A tryptophan on a target helix marked the binding site, alongside a phenylalanine and a strand tyrosine, with a methionine and an arginine on nearby loops. The target was the predicted transcriptional regulator YdeE, which contains an AraC-type DNA-binding domain; the sequence used may represent only one domain of the protein.

Target sequence: MTTIFPPRLVQLAQPKQLAGIRTRTSNADEATPATGKIPALWGRFFSERVAQSVPGYTPQSALYGVYSGYASDAHGAYDLTAAVLSDTVPDGLVGSTVPAGEYLVFEGQGAMPATVVAVWGAVWQYFADAPAHPRTYAADFEEYSGDGRVAVYIGVQA

Starting 63-residue minibinder: SMTKEELLNKLLKLADPETQEKIRKVFEESKKKLGDGISADEFMDELVATGDSAIIIVLPAKN

Predicted starting complex, target first:
């Protein structure tokens, strides 16, 4: 039971400030389990209690996966930061800033991991064919807000 | 603080059927390995230790 919503254009009026842990990878690396880094990053995030170390975190806080540091476009290397919102960066963690601006939001609700996979599938389908809004590749992010909801925000030009 | 049973139930509500079976197996194996009185944190550590990407990708959604 996976529901994928039509994409929506959303304005972020303010930057998001986040703290967490980061890895560098590419979609080519992620296609092979032996070279993929994203599951290991999230595993560390939970085993090291990263969210709990950030002031202001509660179990109701959303979790974020921030894609940034793009070497080129979706085909090149990028950073992924597993993070929570924070105005401060605790020792041992790294900071991430999602810029203010326009985002195309792809949202899904349902069973995991199928739902987040399907949301990214919708992103790739949308941008594969003459998209109305070109991507900026400044920052993109996943927002996990609870109850099987995930939203992928893709930075786009106005 | 959450019990291991509360964590299990939360994850089962979020996971697809194939991943639910994996999570149930980890829960039972964790109790066999570490005892029936394990904490939610100990159960979480066993879930991560599997290295299973389907299990691990459910974890962010549990919030």
């Amino acid at each position: 039971m996976t529901t994928i919503f039509p994409p929506r254009l959303v304005q972020l009026a303010q930057p998001k400030q986040l703290a967490g842990i980061r890895t560098r990878t590419s979609n080519a690396d992620e296609a092979t389990p032996a070279t993929g880094k994203i599951p290991a990053l999230w595993g560390r995030f939970f085993s090291e209690r990263v969210a709990q170390s950030v002031p202001g975190y509660t179990p109701q806080s959303a979790l974020y996966g921030v894609y940034s540091g793009y070497a080129s476009d979706a085909h090149g290397a990028y950073d992924l930061t597993a993070a929570v919102l924070s105005d401060t960066v605790p020792d041992g963690l790294v900071g991430s800033t999602v810029p203010a601006g326009e985002y195309l939001v792809f949202e899904g609700q349902g069973a995991m991991p199928a739902t987040v996979v399907a949301v990214w599938g919708a992103v790739w389908q949308y941008f594969a064919d003459a998209p109305a809004h070109p991507r900026t590749y400044a920052a993109d992010f996943e927002e996990y807000s609870g109850d099987g909801r995930v939203a992928v925000y893709i930075g786009v030009q106005a | 603080s959450m019990t291991k049973e509360e964590l299990l139930n939360k994850l089962l509500k979020l996971a697809d059927p194939e991943t639910q079976e994996k999570i149930r197996k980890v829960f039972e194996e964790s109790k066999k390995k570490l005892g029936d009185g394990i904490s939610a944190d100990e159960f979480m550590d066993e879930l991560v230790a599997t290295g299973d990407s389907a299990i691990i990708i459910v974890l962010p959604a549990k919030n």

All structures and binding changes described here were computed, and none was measured experimentally. Each step made substitutions in the baseline, the best binder design up to that point.

## Step 1: Asp16→Met/Lys62→Trp

Binder loop residue Asp16 shared a backbone hydrogen bond with target Met112, and Lys62 in helix 4 lay against target Phe46. Predicted binding by the variant trailed that of the baseline. Met16 kept the bond and touched target Ala111 through Ala114, but Trp62 only grazed Phe46. Binder Ala54 and Asn63 also lost packing, which may have outweighed the gains.

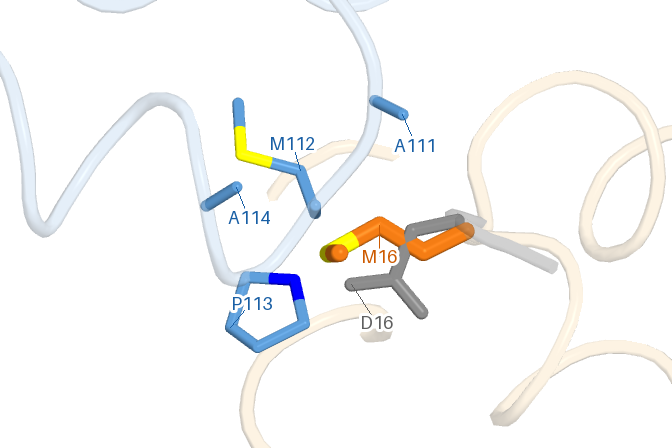
Asp16→Met beside target Ala111 through Ala114, with the old side chain gray, the new one orange and target residues blue. Throughout, dashed lines are the polar contacts of just the one model drawn; a bond that most other predictions lack is treated as absent in the text.

## Step 2: Asp41→Gly/Leu59→Pro

Asp41 in binder helix 3 formed a salt bridge with target Arg49, and Leu59 in helix 4 touched target Phe46. Binding was predicted to be greatly weakened, and the binder could not be placed reliably. Glycine and proline both tend to destabilize helices, so either could have disturbed the binding face.

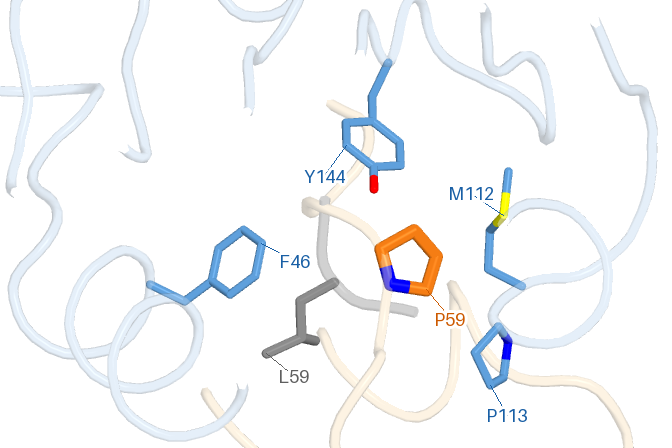
Leu59→Pro near target Phe46, Met112, Pro113 and Tyr144.

## Step 3: Pro60→Ile/Ala61→Trp

In binder helix 4, Pro60 sat among target Trp42, Phe46 and Tyr144, while Ala61 touched target Met112. The computed result was a gain in binding, and both substitutions were carried forward. Ile60 kept the aromatic contacts, Trp61 added target Tyr144 and Gly148 through Val150, and several contacts shifted elsewhere. Isoleucine may have suited the helix and pocket better than proline, although the substitutions were not tested separately.

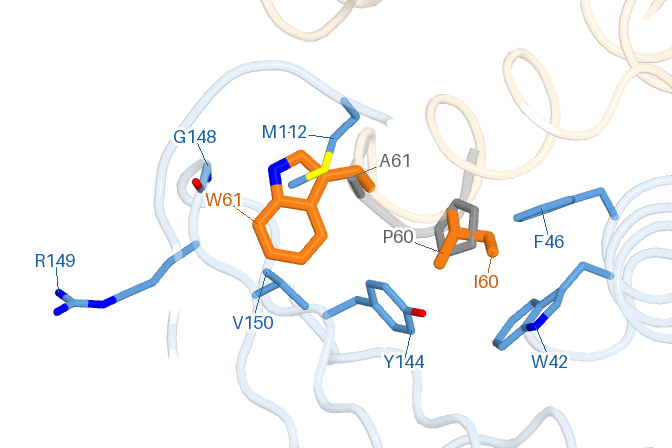
Pro60→Ile/Ala61→Trp with target Trp42, Phe46, Met112, Tyr144 and Gly148 through Val150.

## Step 4: Ala15→Val/Val48→Ile/Ile60→Phe

Binder loop residue Ala15 brushed target Ala111 and Met112, Val48 in helix 3 rested on target Gly43, and Ile60 occupied the aromatic pocket. These substitutions sharply weakened modelled binding, leaving no dependable structure of the complex. All three enlarged a side chain facing the target, so crowding was a plausible cause.

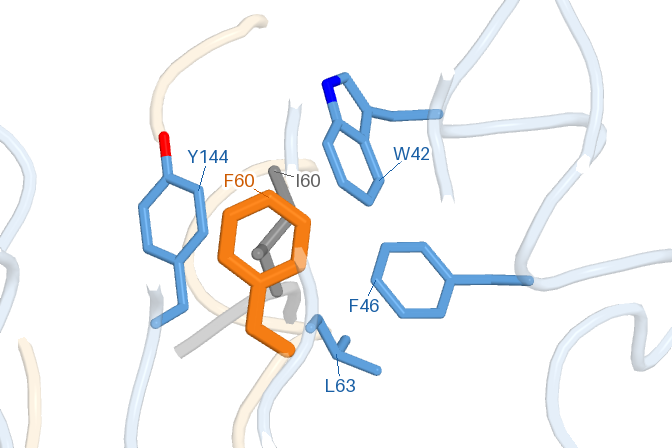
Ile60→Phe among target Trp42, Phe46, Leu63 and Tyr144.

## Step 5: Glu21→Ala/Trp61→Ala/Lys62→Ala

Binder Glu21, in helix 2, and Lys62 had no persistent target contacts in the baseline, whereas Trp61 spanned target Met112, Tyr144 and Gly148 through Val150. Predicted affinity improved greatly, and the variant became the baseline. The restored Ala61 touched only Met112, and Ala62 grazed target Gly146. Meanwhile, binder Ile57 gained target Met112 and Ile60 reached target Leu63. Less bulk may have let helix 4 settle more closely, but no single substitution could be credited.

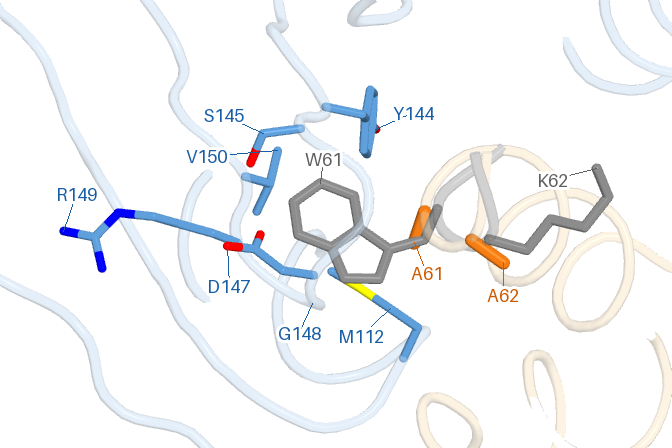
Trp61→Ala/Lys62→Ala beside target Met112, Tyr144 and Asp147 through Val150.

## Step 6: Asp16→Tyr/Ile60→Leu/Ala61→Asp

Binder Asp16 and Ala61 both contacted target Met112, and Ile60 filled the pocket. The substitutions left a weaker predicted binder. All three positions kept their contacts; Tyr16 added target Ala114, and Asp61 hydrogen-bonded to the backbone of target Asp147 and Gly148. The contacts did not explain the loss, although placing a carboxylate near Asp147 may have been costly.

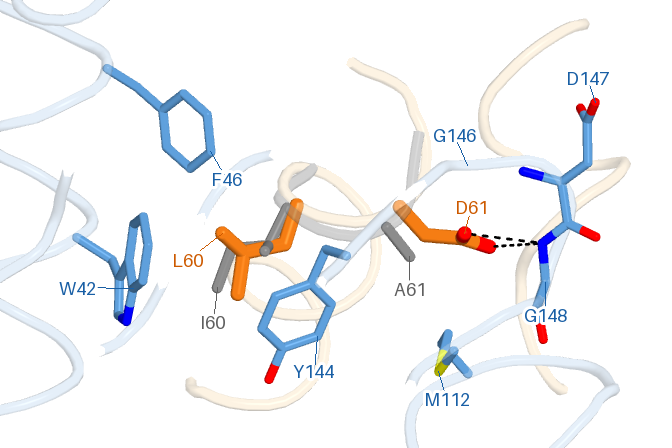
Ile60→Leu/Ala61→Asp with target Trp42, Phe46, Met112, Tyr144, Asp147 and Gly148.

## Step 7: Ala15→Phe/Asp16→Gly/Val48→Glu

Binder Ala15 and Asp16 lay alongside target Met112, and Val48 covered target Gly43. Modelled binding fell far behind that of the baseline, with no trustworthy placement. Added bulk and flexibility could have disrupted the loop's backbone pairing, and glutamate may have fitted poorly against the target helix.

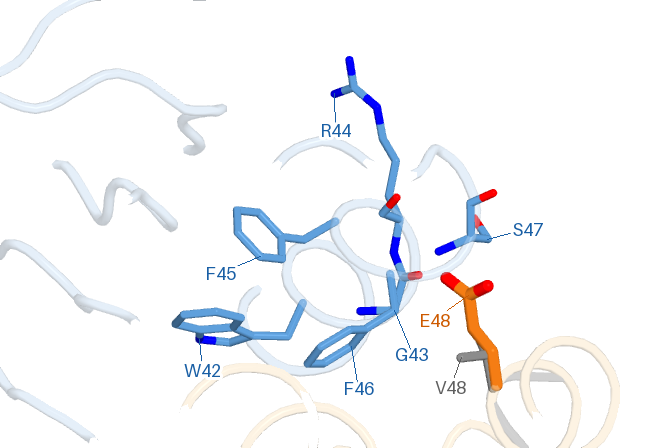
Val48→Glu, laid onto the earlier design's pose, beside target Trp42 through Ser47.

## Step 8: Asp16→Glu/Leu59→Ile/Ala61→Phe

Binder Asp16 and Ala61 met target Met112, while Leu59 leaned on target Phe46. The prediction was for weakened binding. Glu16 added contacts along target Ala111 through Ala114, Ile59 retained Phe46, and Phe61 spread over much the same surface as Trp61 had. However, binder Met44 lost its packing and Ile60 lost target Leu63, suggesting that a ring at position 61 hindered close seating.

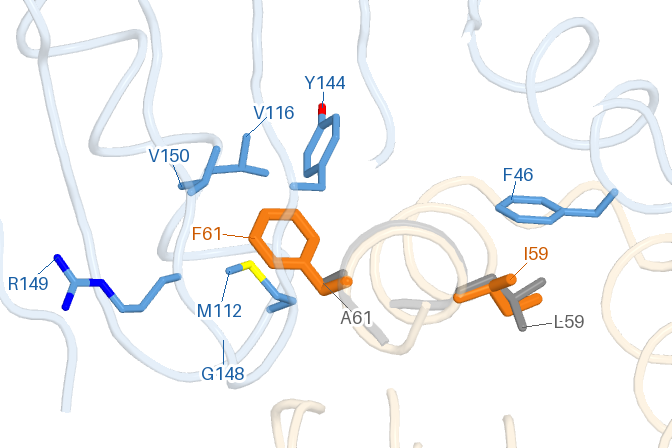
Leu59→Ile/Ala61→Phe with target Phe46, Met112, Val116, Tyr144 and Gly148 through Val150.

## Step 9: Asp41→Tyr/Leu59→Phe

Binder Asp41 paired with target Arg49, and Leu59 touched target Phe46. The calculation returned a loss of binding relative to the baseline. Both new rings lay against the same partners, but neutral Tyr41 could not form the salt bridge, a likely contributor to the decline.

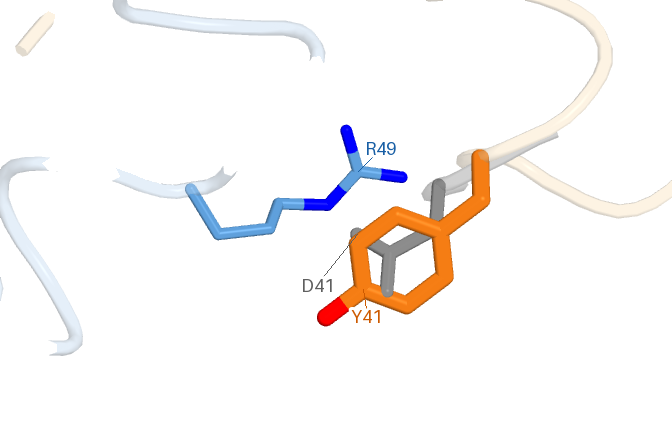
Asp41→Tyr beside target Arg49.

## Step 10: Asp45→Trp/Ile57→Val

Asp45 in binder helix 3 also formed a salt bridge with target Arg49, and Ile57 in helix 4 contacted target Met112, Pro113 and Val116. The pair of substitutions weakened predicted binding. Trp45 touched target Ser47 instead, Val57 fell short of Val116, and binder Met44 lost Arg49. Both lost charge pairing and reduced nonpolar packing may have mattered.

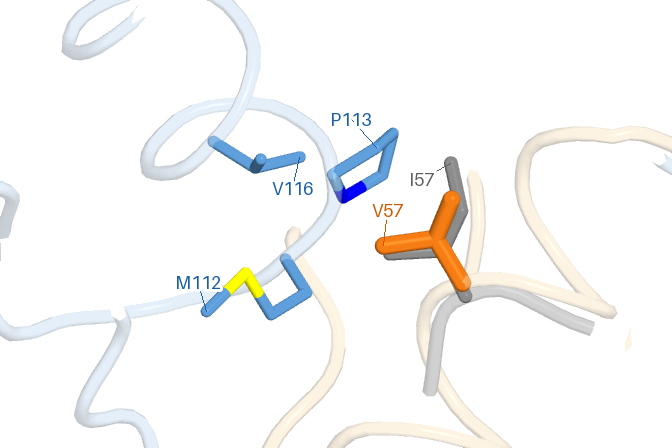
Ile57→Val with target Met112, Pro113 and Val116.

## Step 11: Glu42→Gln/Met44→Ile/Val48→Ala

In binder helix 3, Glu42 had no lasting target contact, Met44 touched target Phe46 and Arg49, and Val48 met target Gly43. Computed affinity showed little departure from the baseline, which was retained. Gln42 stayed clear of the target, Ile44 only skimmed its partners, and Ala48 kept Gly43. The full bulk of Met44 and Val48 therefore appeared dispensable.

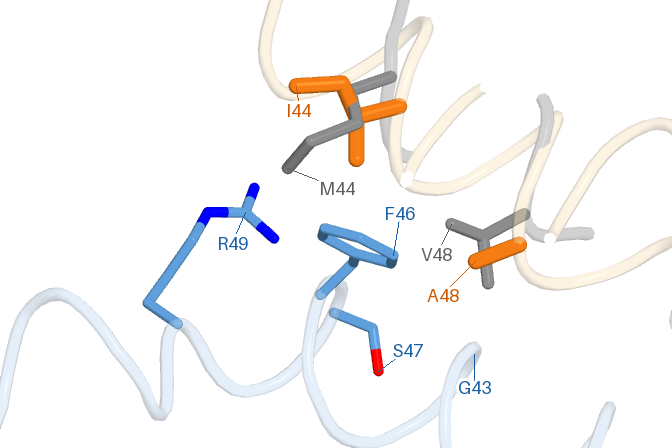
Met44→Ile/Val48→Ala near target Gly43, Phe46, Ser47 and Arg49.

## Step 12: Asp41→Leu/Asp45→Glu/Ile60→Val

Both binder aspartates paired with target Arg49, and Ile60 contacted target Trp42, Phe46, Leu63 and Tyr144. The changes produced a binder expected to be weaker. Val60 kept all its partners, but neither Leu41 nor Glu45 formed a salt bridge, and binder Met44 also lost Arg49. Releasing that arginine was a likely cause; keeping a negative charge at position 45 had not preserved the pairing.

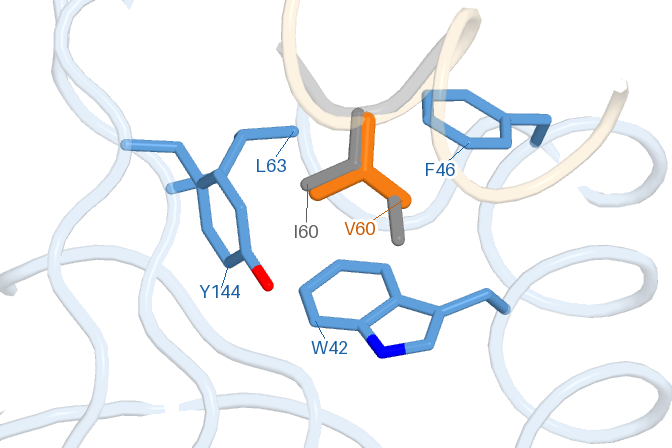
Ile60→Val among target Trp42, Phe46, Leu63 and Tyr144.

## Step 13: Ile57→Leu/Leu59→Ser/Ile60→Asp

Binder Ile57 covered target Met112, Pro113 and Val116, Leu59 touched target Phe46, and Ile60 filled the pocket. Predicted binding lagged far behind the baseline. Leu57 lost Met112, Ser59 remained against Phe46, and Asp60 stayed among the aromatic rings but lost target Leu63. Burying a charge in this nonpolar pocket probably carried a substantial penalty.

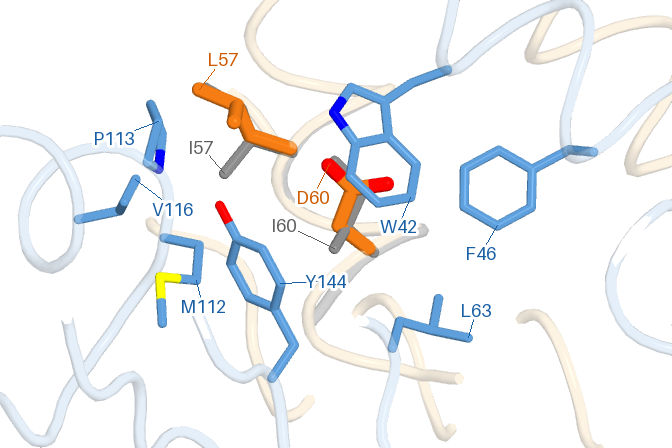
Ile57→Leu/Ile60→Asp with target Trp42, Phe46, Leu63, Met112, Pro113, Val116 and Tyr144.

## Step 14: Asp41→Glu/Leu59→Gly/Ile60→Val

Binder Asp41 engaged target Arg49, while Leu59 and Ile60 shared target Phe46 at the pocket. Binding was computed to be much weakened. Glu41 preserved the salt bridge, but Gly59 scarcely reached Phe46, Val60 lost target Leu63, and binder Ile57 lost target Met112 and Val116. Because Val60 had kept its contacts in step 12, loosening of helix 4 by glycine was a plausible explanation.

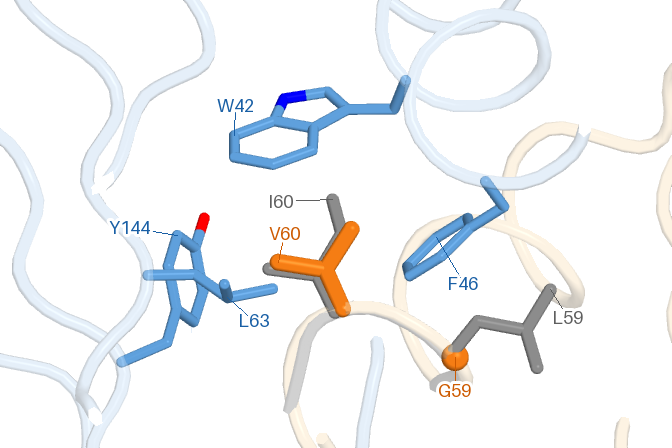
Leu59→Gly/Ile60→Val beside target Trp42, Phe46, Leu63 and Tyr144.

## Step 15: Gly37→Asp/Val48→Leu/Leu59→Phe

Binder loop residue Gly37 had no regular target partner, whereas Val48 and Leu59 touched target Gly43 and Phe46, respectively. The modelled result was a loss of binding. Asp37 remained unengaged and Phe59 kept Phe46, but Leu48 shifted to target Phe46 and Ser47. Binder Met44 lost its packing and Asp45 its salt bridge, suggesting that the larger side chains displaced helix 3.

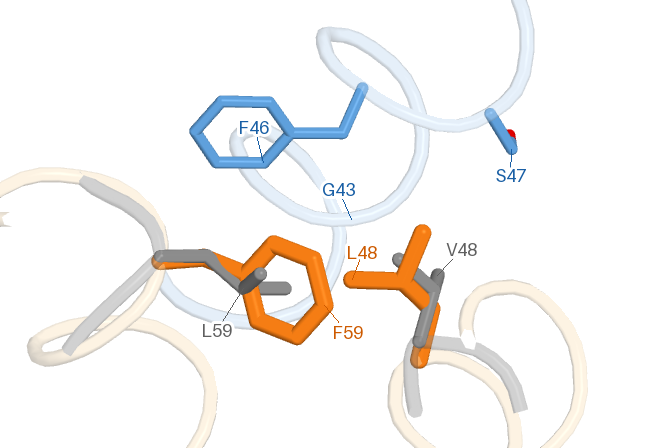
Val48→Leu/Leu59→Phe with target Gly43, Phe46 and Ser47.

## Step 16: Ala15→Val/Ile60→Ser/Asn63→Thr

Binder Ala15 lightly touched target Ala111 and Met112, and Ile60 sat in the pocket. Terminal Asn63 hydrogen-bonded to target Tyr57 and contacted target Leu63. The substitutions severely weakened predicted binding, and the binder's placement became uncertain. Small, polar serine probably filled the pocket poorly, though the other changes could have contributed.

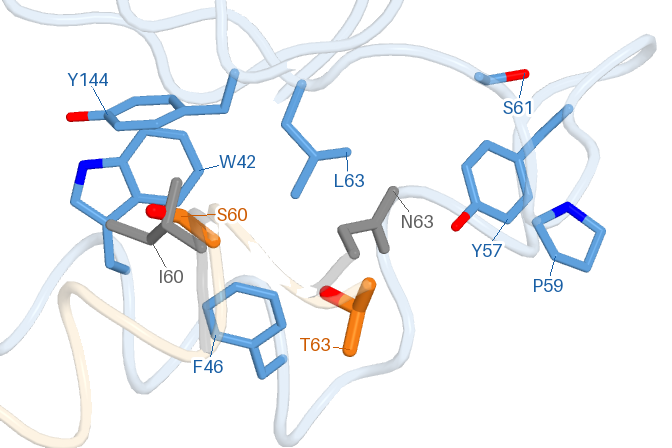
Ile60→Ser/Asn63→Thr near target Trp42, Phe46, Tyr57, Leu63 and Tyr144.

## Step 17: Asp16→Ser/Ile60→Trp

Binder Asp16 paired through its backbone with target Met112, and Ile60 reached target Leu63 in the aromatic pocket. Predicted affinity declined steeply. Ser16 preserved the backbone bond, while Trp60 touched the aromatic residues but not Leu63. The indole ring was probably too large to seat as isoleucine had.

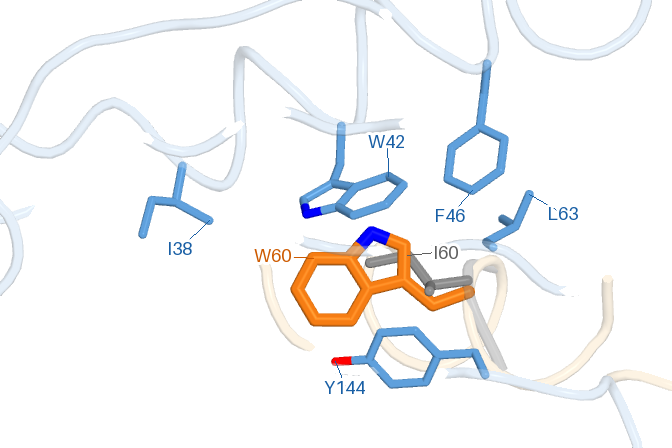
Ile60→Trp among target Ile38, Trp42, Phe46, Leu63 and Tyr144.

## Step 18: Ile38→Phe/Met44→Arg

Binder loop residue Ile38 made no sustained target contact, and Met44 lay against target Phe46 and Arg49. The substitutions left a binder predicted to be about equally good, and they were not adopted. Phe38 stayed off the interface, while Arg44 kept only Phe46. As in step 11, position 44 appeared tolerant.

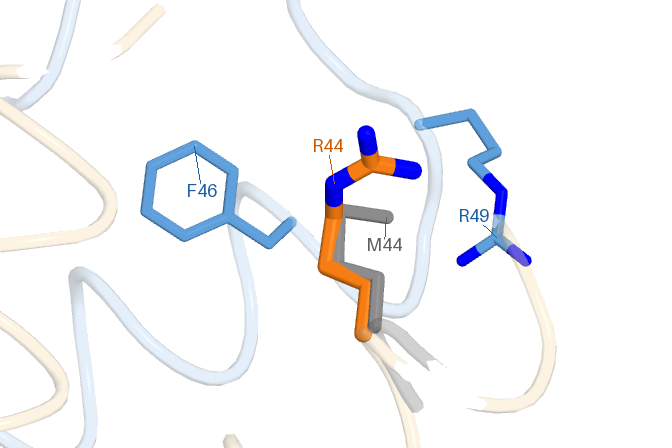
Met44→Arg beside target Phe46 and Arg49.

## Final design and target preferences

The best design came from step 5. It differed from the start by Glu21→Ala/Pro60→Ile/Lys62→Ala and was predicted to bind far better.

Final sequence: SMTKEELLNKLLKLADPETQAKIRKVFEESKKKLGDGISADEFMDELVATGDSAIIIVLIAAN

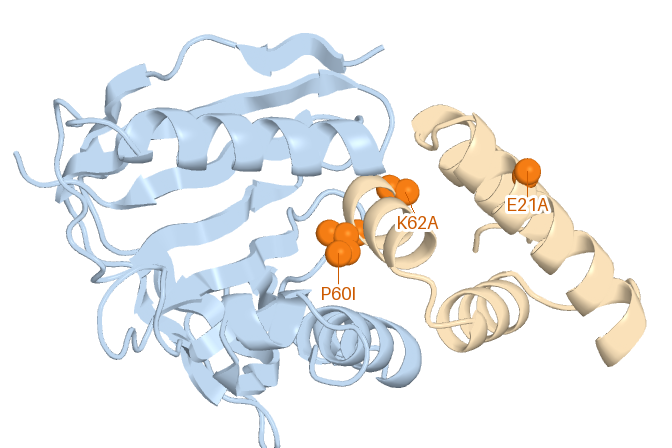
The final complex, with the target pale blue, the binder pale orange and side chains that differ from the start as orange spheres.

The predictions favored an aliphatic face on binder helix 4, although every preference was inferred from combined substitutions. Ile60 occupied the pocket formed by target Trp42, Phe46, Leu63 and Tyr144, Ile57 covered target Met112, Pro113 and Val116, and Leu59 rested on Phe46. Alanine was favored at binder positions 61 and 62, even though larger residues could touch more of the target.

Around this core, the predictions favored binder aspartates at positions 41 and 45 for target Arg49, valine or alanine at position 48 opposite target Gly43, and backbone hydrogen bonds from binder Leu14 and Asp16 to target Met112. Binder position 44 accepted varied side chains. The predictions disfavored designs with an aromatic, polar or charged residue at position 60, proline or glycine at 59, added bulk at 15 or 48, or a broken salt bridge to Arg49.